The target is Prophage PssSM-02, from Pseudomonas.

Target sequence: MKLINARQVWTEAQHESNASISAVAIDKAQSAPIKKGQRMRRAEAVFAALGEDKEERIQVVRQKISISETRGTPAGRSTARAAHLATIGKVLRAIDTLPFQVQQFGHYLYHPAMNMKHLLNAVLLITAKAALQDLTSAKRVKAQYLVTLALQSYKGEVAGSAEWGPARVSAEMNTFFGVTIDSKNWTRDWLDLWESLKEVIKEVDIQAQQPLWQVIHAEKDQEAA

Starting minibinder sequence: SEESEELVKELVSFIKMFIKFFSNLILRESASSSSSSSSDEELEEKIKKIRKKILKEFKEFMKKALGLDSSEIEKIMKEAE

This is the structural model for those sequences.
Amino acid sequence: MKLINARQVWTEAQHESNASISAVAIDKAQSAPIKKGQRMRRAEAVFAALGEDKEERIQVVRQKISISETRGTPAGRSTARAAHLATIGKVLRAIDTLPFQVQQFGHYLYHPAMNMKHLLNAVLLITAKAALQDLTSAKRVKAQYLVTLALQSYKGEVAGSAEWGPARVSAEMNTFFGVTIDSKNWTRDWLDLWESLKEVIKEVDIQAQQPLWQVIHAEKDQEAA
Amino acid sequence: SEESEELVKELVSFIKMFIKFFSNLILRESASSSSSSSSDEELEEKIKKIRKKILKEFKEFMKKALGLDSSEIEKIMKEAE
């Protein structure tokens, strides 16, 4: 994969992470509750399937198949696929270095199959960081709703859409929560909070991107060498 | 204490907010989808499933991120119902 943009790299890695039968098999072997002896047997089965203990016999079979089937297939295509999967692995490991809630926030923004869990954890994270405790009880409830709307507006902005204006925020507030904010008094009552939420969201977005930018820069340094 | 009761109120409010949001998201997407032939019973089952999933995720959050014990979590879950 070409590593130009951390946001695109996050999304592309999710497309590949579910495609590998080998990754699924290893994940199942690691996720099951295992006694010590059972772990050894599963590791041995994985290595046996890869042919490590019977390498000479497997190579003879591969030679016969290769002579009859693969004369026209360039070796460079299998090497390019292996390099692509290795780069995907680096990206997935970089995402794994993030705190769990930041990972979920990044998945909310960038996962091609975003789900409810991603949004739930993103809202919890932004709410915790926004420090809403100084608001009155009534305003605090609407502020909690506003976190959810600010995240939706921001996700659209990442994808190239315009930021939501006061009329749309008011309409979405009513649609999803059944409450009203007065869009005529937006600047007085809500604009400072809205902009503060957007700044918190931007900070977390930058944090989520940092380990991926490290992978991108490391890959460029390897190419220059 | 007053701080503990305020935390319980805020968590209950947040759980109810989330249930309301996702329930209305399901209804909005159902109304605009090409699969708009969903029956009221199918929509109600989807809403029941999402409610259960939200409560499960909040239970995990309260336990792992906030360090609340089982008694506090059960009180919050009951109040949010």

Every structure and binding effect described here is a computer prediction, and none has been measured.

How does the mutant E6M+F18Y+E57D compare with the starting design, which serves as the first reference? It ranks far lower, and no reliable bound structure emerges. In the reference, the binder's first helix uses E6 to form a salt bridge with target R140 and F18 to pack against target L120 and V123, while E57 on the second helix touches target K117. Losing the charge pair, bringing a hydroxyl to a hydrophobic patch or shortening residue 57 could each contribute.

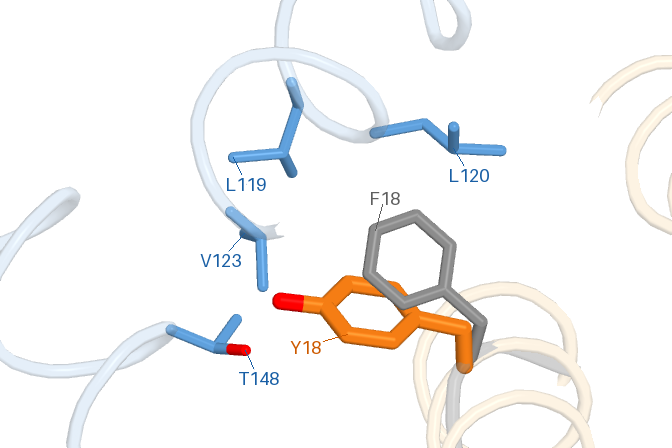
F18Y overlaid on the reference pose near target L119, L120, V123 and T148, with the old side chain gray, the new one orange and target residues blue. Each close-up shows one of several predicted models, with close polar atoms joined by dashes; the text goes by what most predictions agree on, which may be fewer bonds.

What does M17T+F58I do? Predicted affinity is lower, and the binder's placement becomes uncertain. Binder M17 ordinarily rests on target Y145 and F177, and binder F58 covers target L120 and L124. Both replacements are smaller and branch close to the backbone, so they may fit these surfaces less well, though their effects cannot be separated.

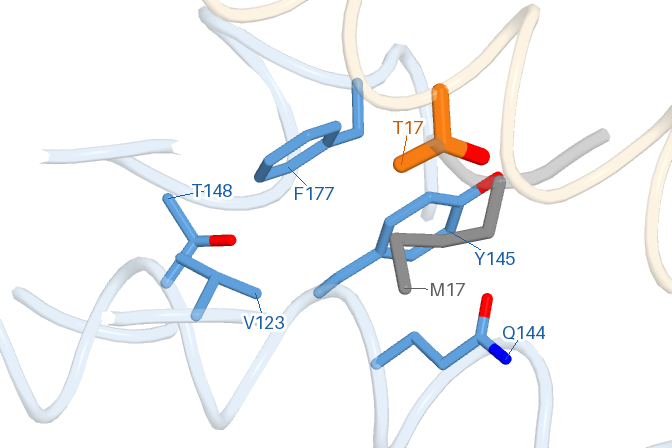
M17T beside target V123, Q144, Y145, T148 and F177.

How does F18V+F21N+E57D fare? It is a much poorer predicted binder, with no trustworthy pose. The reference's F21 sits among target L119, T148, Q152, F176 and F177, a largely nonpolar site that a small, polar asparagine would struggle to fill. Valine also offers target L120 and V123 less surface than F18 does, and aspartate shortens the reach toward target K117.

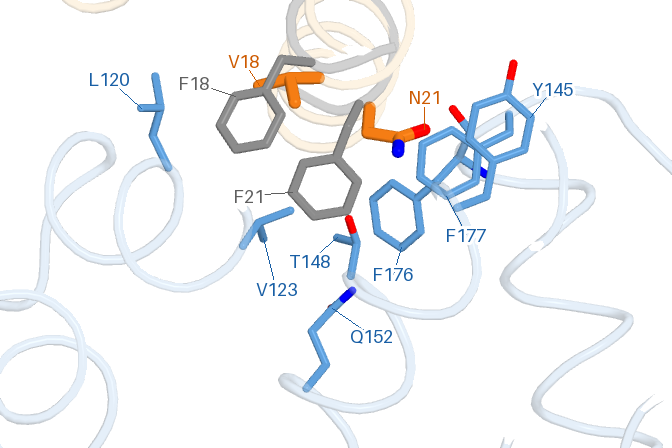
F21N and F18V superimposed on the reference pose, with target L120, V123, Y145, T148, Q152, F176 and F177.

What follows from F18Y+F22V+R28H? The mutant ranks far lower and cannot be placed with confidence. Besides altering the ring against target L120 and V123, it shrinks binder F22, which packs on target M116 and L119. Binder R28 lies near the like-charged target R168, but it also pairs with target E172 and leans on F176, and a shorter, mostly neutral histidine probably cannot replace it. Both mutants carrying F18Y fare badly, yet neither isolates it.

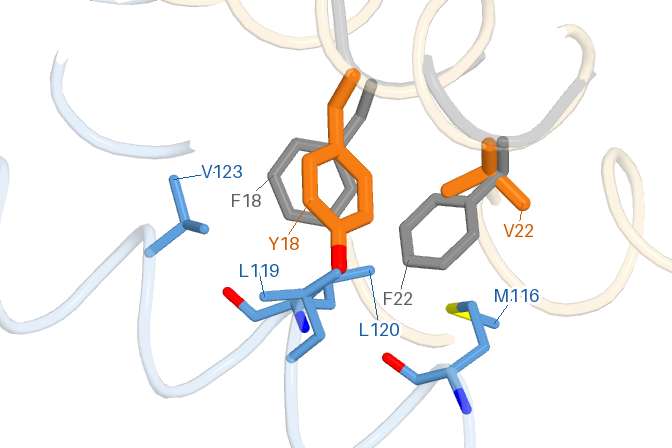
F18Y and F22V laid onto the reference pose by target M116, L119, L120 and V123.

Where does M17Y+I50K+K53I land? Its predicted affinity is much lower, with no dependable model of the complex. In the reference, I50 and K53 of the second helix both contact target M116, and the mutations swap their hydrophobic and charged characters. A charge at 50 may suit that methionine poorly, and a rigid tyrosine at 17 could crowd target Y145 and F177.

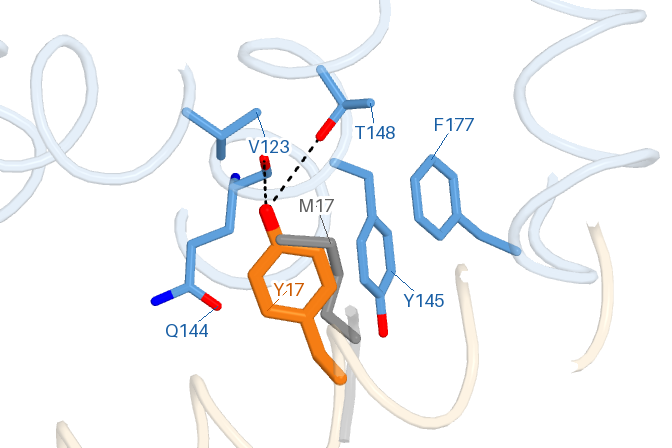
M17Y with target V123, Q144, Y145, T148 and F177.

What is the effect of K46L+K49R? The ranking is essentially unchanged. Neither lysine, both on the binder's second helix, has a steady target contact. In the mutant's shifted pose, L46 meets target A43 and F47, and R49 also reaches F47. Binder F22 gains target L50, while binder L25 and I26 gain target V46. The extra packing brings no clear predicted benefit, and the starting design remains the reference.

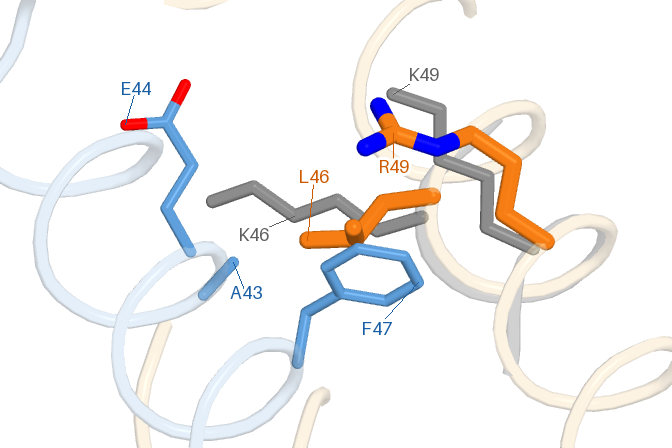
K46L and K49R near target A43, E44 and F47, with the old binder laid onto the new pose.

What happens with K20L+F21Y+K49R? This mutant ranks higher and becomes the reference. The pose shifts, but binder Y21 keeps the phenylalanine's packing on target L119, T148, Q152, F176 and F177 and adds a hydrogen bond to Q152. The ring thus still fills the site, and its hydroxyl has a partner. Binder L20 touches target F177 as the lysine did, now without a charge, while R49 has no lasting contact. The hydrogen bond and the more hydrophobic neighbor are plausible sources of the gain, but neither is tested alone.

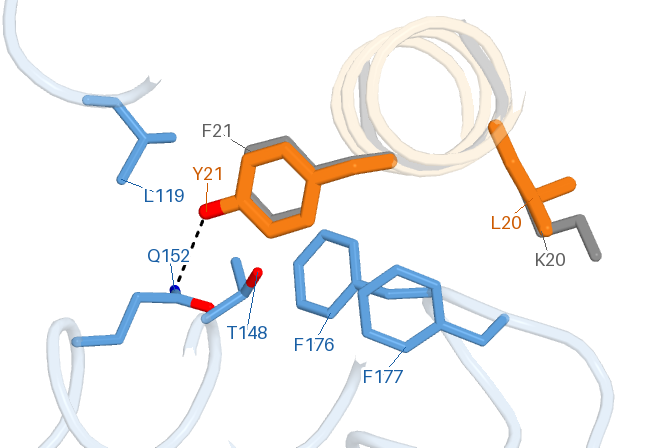
F21Y and K20L among target L119, T148, Q152, F176 and F177, with the old binder superimposed on the new pose.

How does Y21I+F58Y+A65E compare with this new reference? It is a far poorer predicted binder, lacking a credible pose. Isoleucine at binder position 21 can supply neither the aromatic ring nor the hydrogen bond to target Q152. On the second helix, F58Y makes a residue that packs on target L120 more polar, and A65E adds charge where there was no steady contact. The loss is consistent with a need for a ring at 21, without proving it.

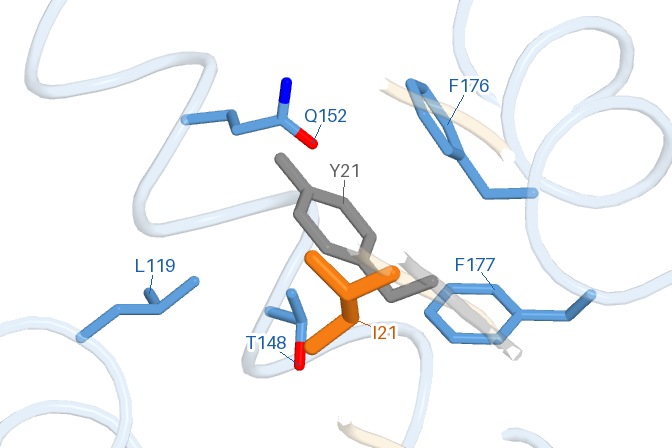
Y21I overlaid on the reference pose amid target L119, T148, Q152, F176 and F177.

What comes of F14I+E29K? Predicted affinity is higher, so both mutations are carried forward. On the first helix, F14 touches target L124, T127 and Q144, whereas I14 keeps L124 and Q144; position 29 has no steady contact either way. As the pose shifts, binder L7 gains target E44, and binder F61 and L66 gain target F47. Binder S13 loses its hydrogen bond to target Q144, and M17 its packing there. The smaller side chain may let the binder settle more favorably, although the charge reversal could also matter.

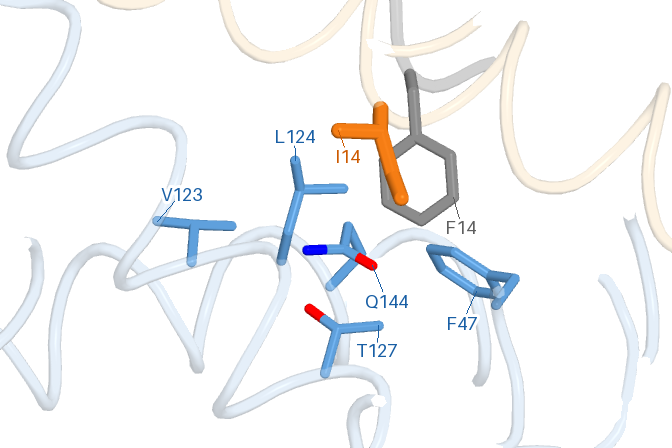
F14I alongside target F47, V123, L124, T127 and Q144.

What does M17G+F18L+S33R bring? It is a better predicted binder and takes over as the reference. Binder G17 only grazes target Y145 and F177, where methionine packed, and L18 holds target L120 and V123 but gives up L119. Binder R33, like the serine before it, stays off the interface. Elsewhere, binder E10 and I14 gain target T127, and binder I50 gains target M116. Less bulk in the middle of the first helix may allow closer seating, which would mean that methionine's contacts are dispensable here.

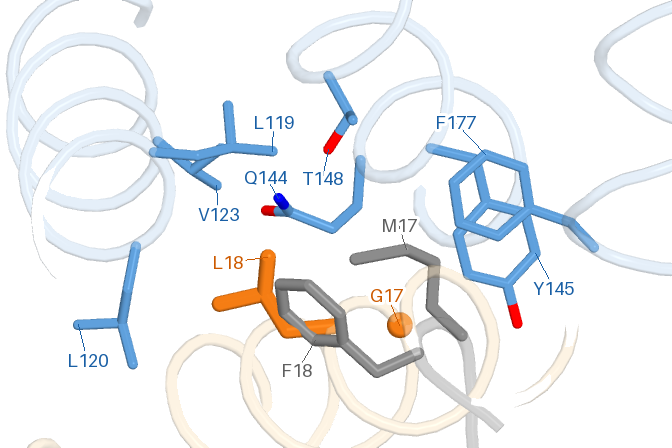
F18L and M17G facing target L119, L120, V123, Q144, Y145, T148 and F177.

Where does K46L+I50A+F58V stand? It ranks lower. Binder A50 still touches target M116 and V58 still touches target L124, but each presents less hydrophobic surface, and L46 finds no steady partner this time. The pose moves, giving binder E57 a hydrogen bond to target N121 while separating binder E10 from target T127 and I14 from target L124. Trimming the second helix may therefore unsettle the first.

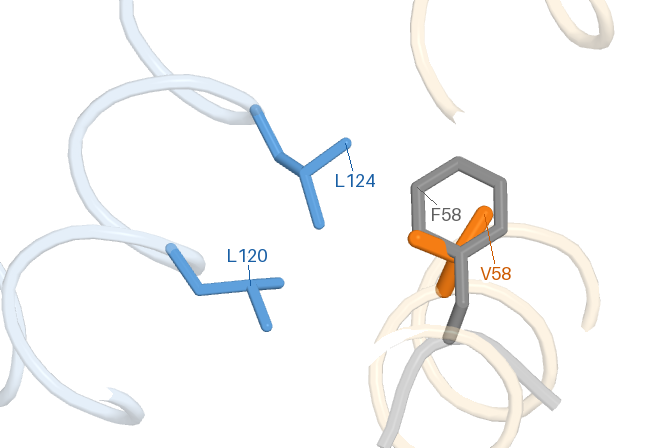
F58V next to target L120 and L124.

How does I14F+E57F+F61Y perform? Predicted affinity stays about the same, and the reference stands. Binder F14 trades target T127 for V123, F57 leaves target K117 to cover L120, N121 and L124, and Y61 keeps target L124 but loses Q101. In the altered pose, binder E10 exchanges target T127 for a salt bridge with R140, the backbone of binder S13 hydrogen-bonds to target Y145, and binder F22 reaches target L120. Gains and losses apparently cancel.

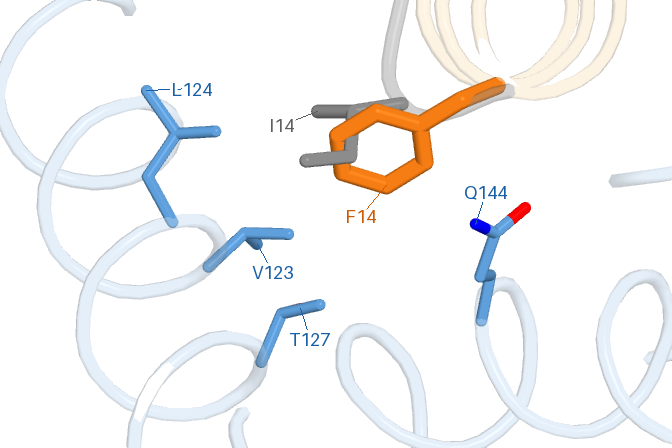
I14F with target V123, L124, T127 and Q144.

What results from L11Y+S37A? The mutant ranks far lower. Neither binder position, 11 in the first helix or 37 in a loop, contacts the target steadily before or after. Still, the pose changes: binder E10 leaves target T127 and I14 leaves target L124, while binder S13, L18 and R28 gain target Q144, L124 and T175, respectively. These contacts do not explain so large a drop. The tyrosine might disturb the binder's own packing.

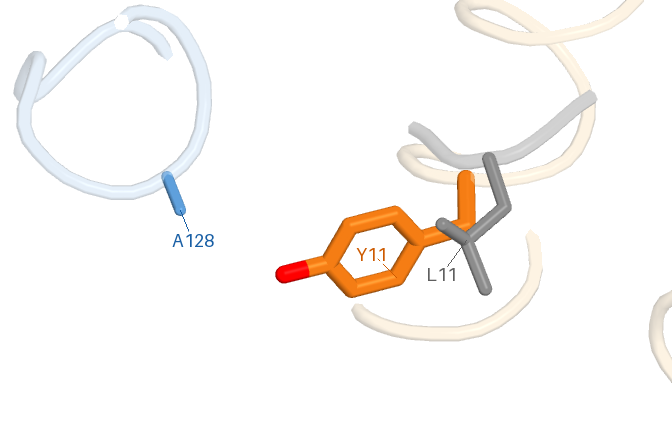
L11Y near target A128.

What does E10V+E57G change? It is a comparable predicted binder, so neither mutation is kept. Binder V10 touches target F47 in place of T127, and G57 gives up target K117 and scarcely reaches L120. Binder I14 and L18 pick up target V123 and L119, respectively, while binder E3 comes near the like-charged target E44. Neither glutamate seems essential, though the new packing may mask a cost.

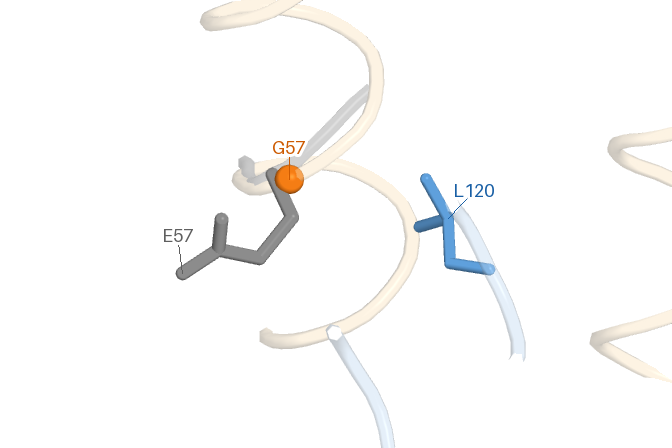
E57G by target L120, with the old binder laid onto the new pose.

How does E10K+F22W+N24Y turn out? Predicted affinity is far lower, and the bound arrangement is unresolved. In the reference, binder N24 packs on target F176 and hydrogen-bonds to its backbone, a geometry that tyrosine is unlikely to reproduce. Tryptophan may be too large for the place binder F22 occupies against target M116 and L119. E10K also reverses a charge beside target T127, not far from the positive R140.

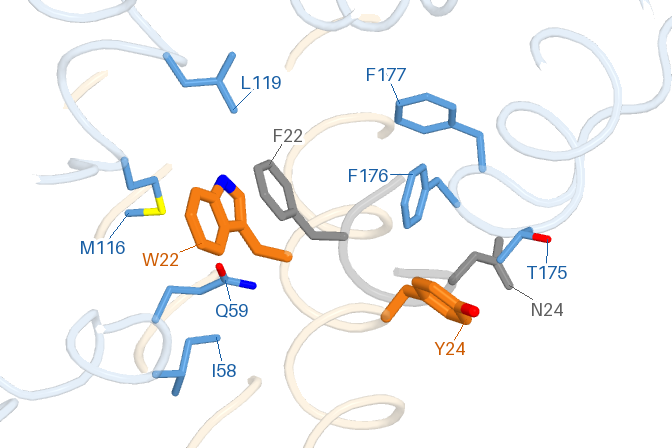
N24Y and F22W with target I58, Q59, M116, L119, T175, F176 and F177.

What is the outcome of E57V+F58V? It ranks much lower. Binder V57 retains target K117 and L120, and V58 retains target L124. The pose shifts, however, and binder F22 and F61 gain target L120 and L125, respectively, as binder E10 loses target T127 and I14 loses target L124. The same losses accompany the earlier F58V mutant, suggesting that the large ring helps position the binder. Adjacent valines may also weaken the helix.

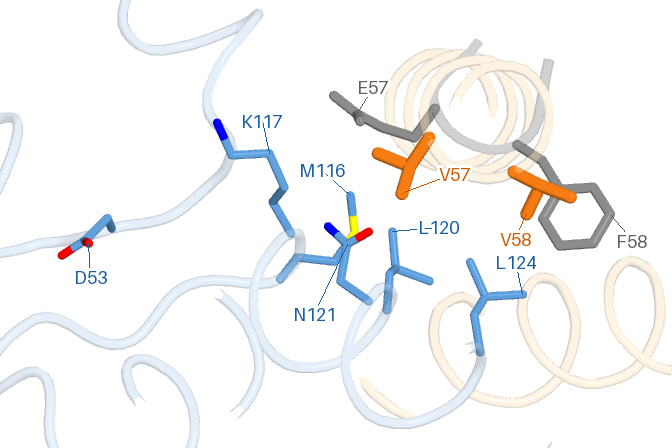
E57V and F58V beside target D53, M116, K117, L120, N121 and L124.

The best design is the reference carrying F14I+M17G+F18L+K20L+F21Y+E29K+S33R+K49R, which ranks far higher than the start and has a confidently predicted interface.

Final sequence: SEESEELVKELVSIIKGLILYFSNLILRKSASRSSSSSSDEELEEKIKRIRKKILKEFKEFMKKALGLDSSEIEKIMKEAE

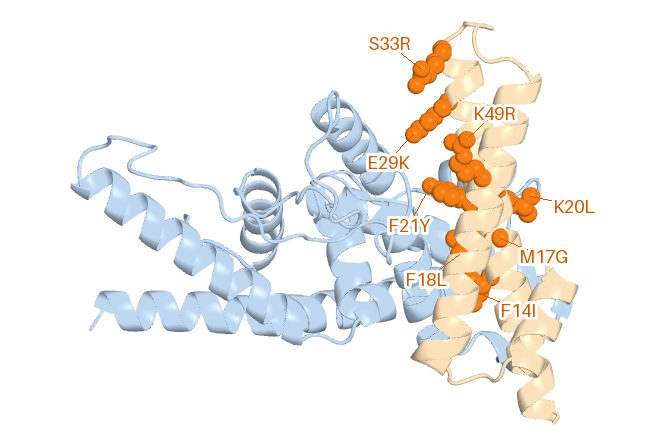
The whole final complex, with the target pale blue, the binder pale orange and side chains that differ from the start as orange spheres.

For this target, the predictions favor an aromatic residue at binder position 21, particularly a tyrosine that packs among target L119, T148, F176 and F177 and hydrogen-bonds to Q152. They favor medium aliphatic side chains at 14 and 18 against target L120, V123 and L124, with little bulk at 17, although these arrive together with other mutations. Binder F22, I50 and I54 cover target M116, and F58 and F61 cover target L124. Binder N24, L25 and R28 surround target F176, with N24 bonding to its backbone, while salt bridges join binder E6 to target R140 and binder R28 to target E172.

Binder positions 10 and 57 appear more tolerant, and added packing on target F47 gives no consistent benefit. The predicted losses argue against removing the ring at 21, replacing F22 or F58, and putting tyrosine at 11, 17, 18 or 24, with the caution that each is seen only in combination.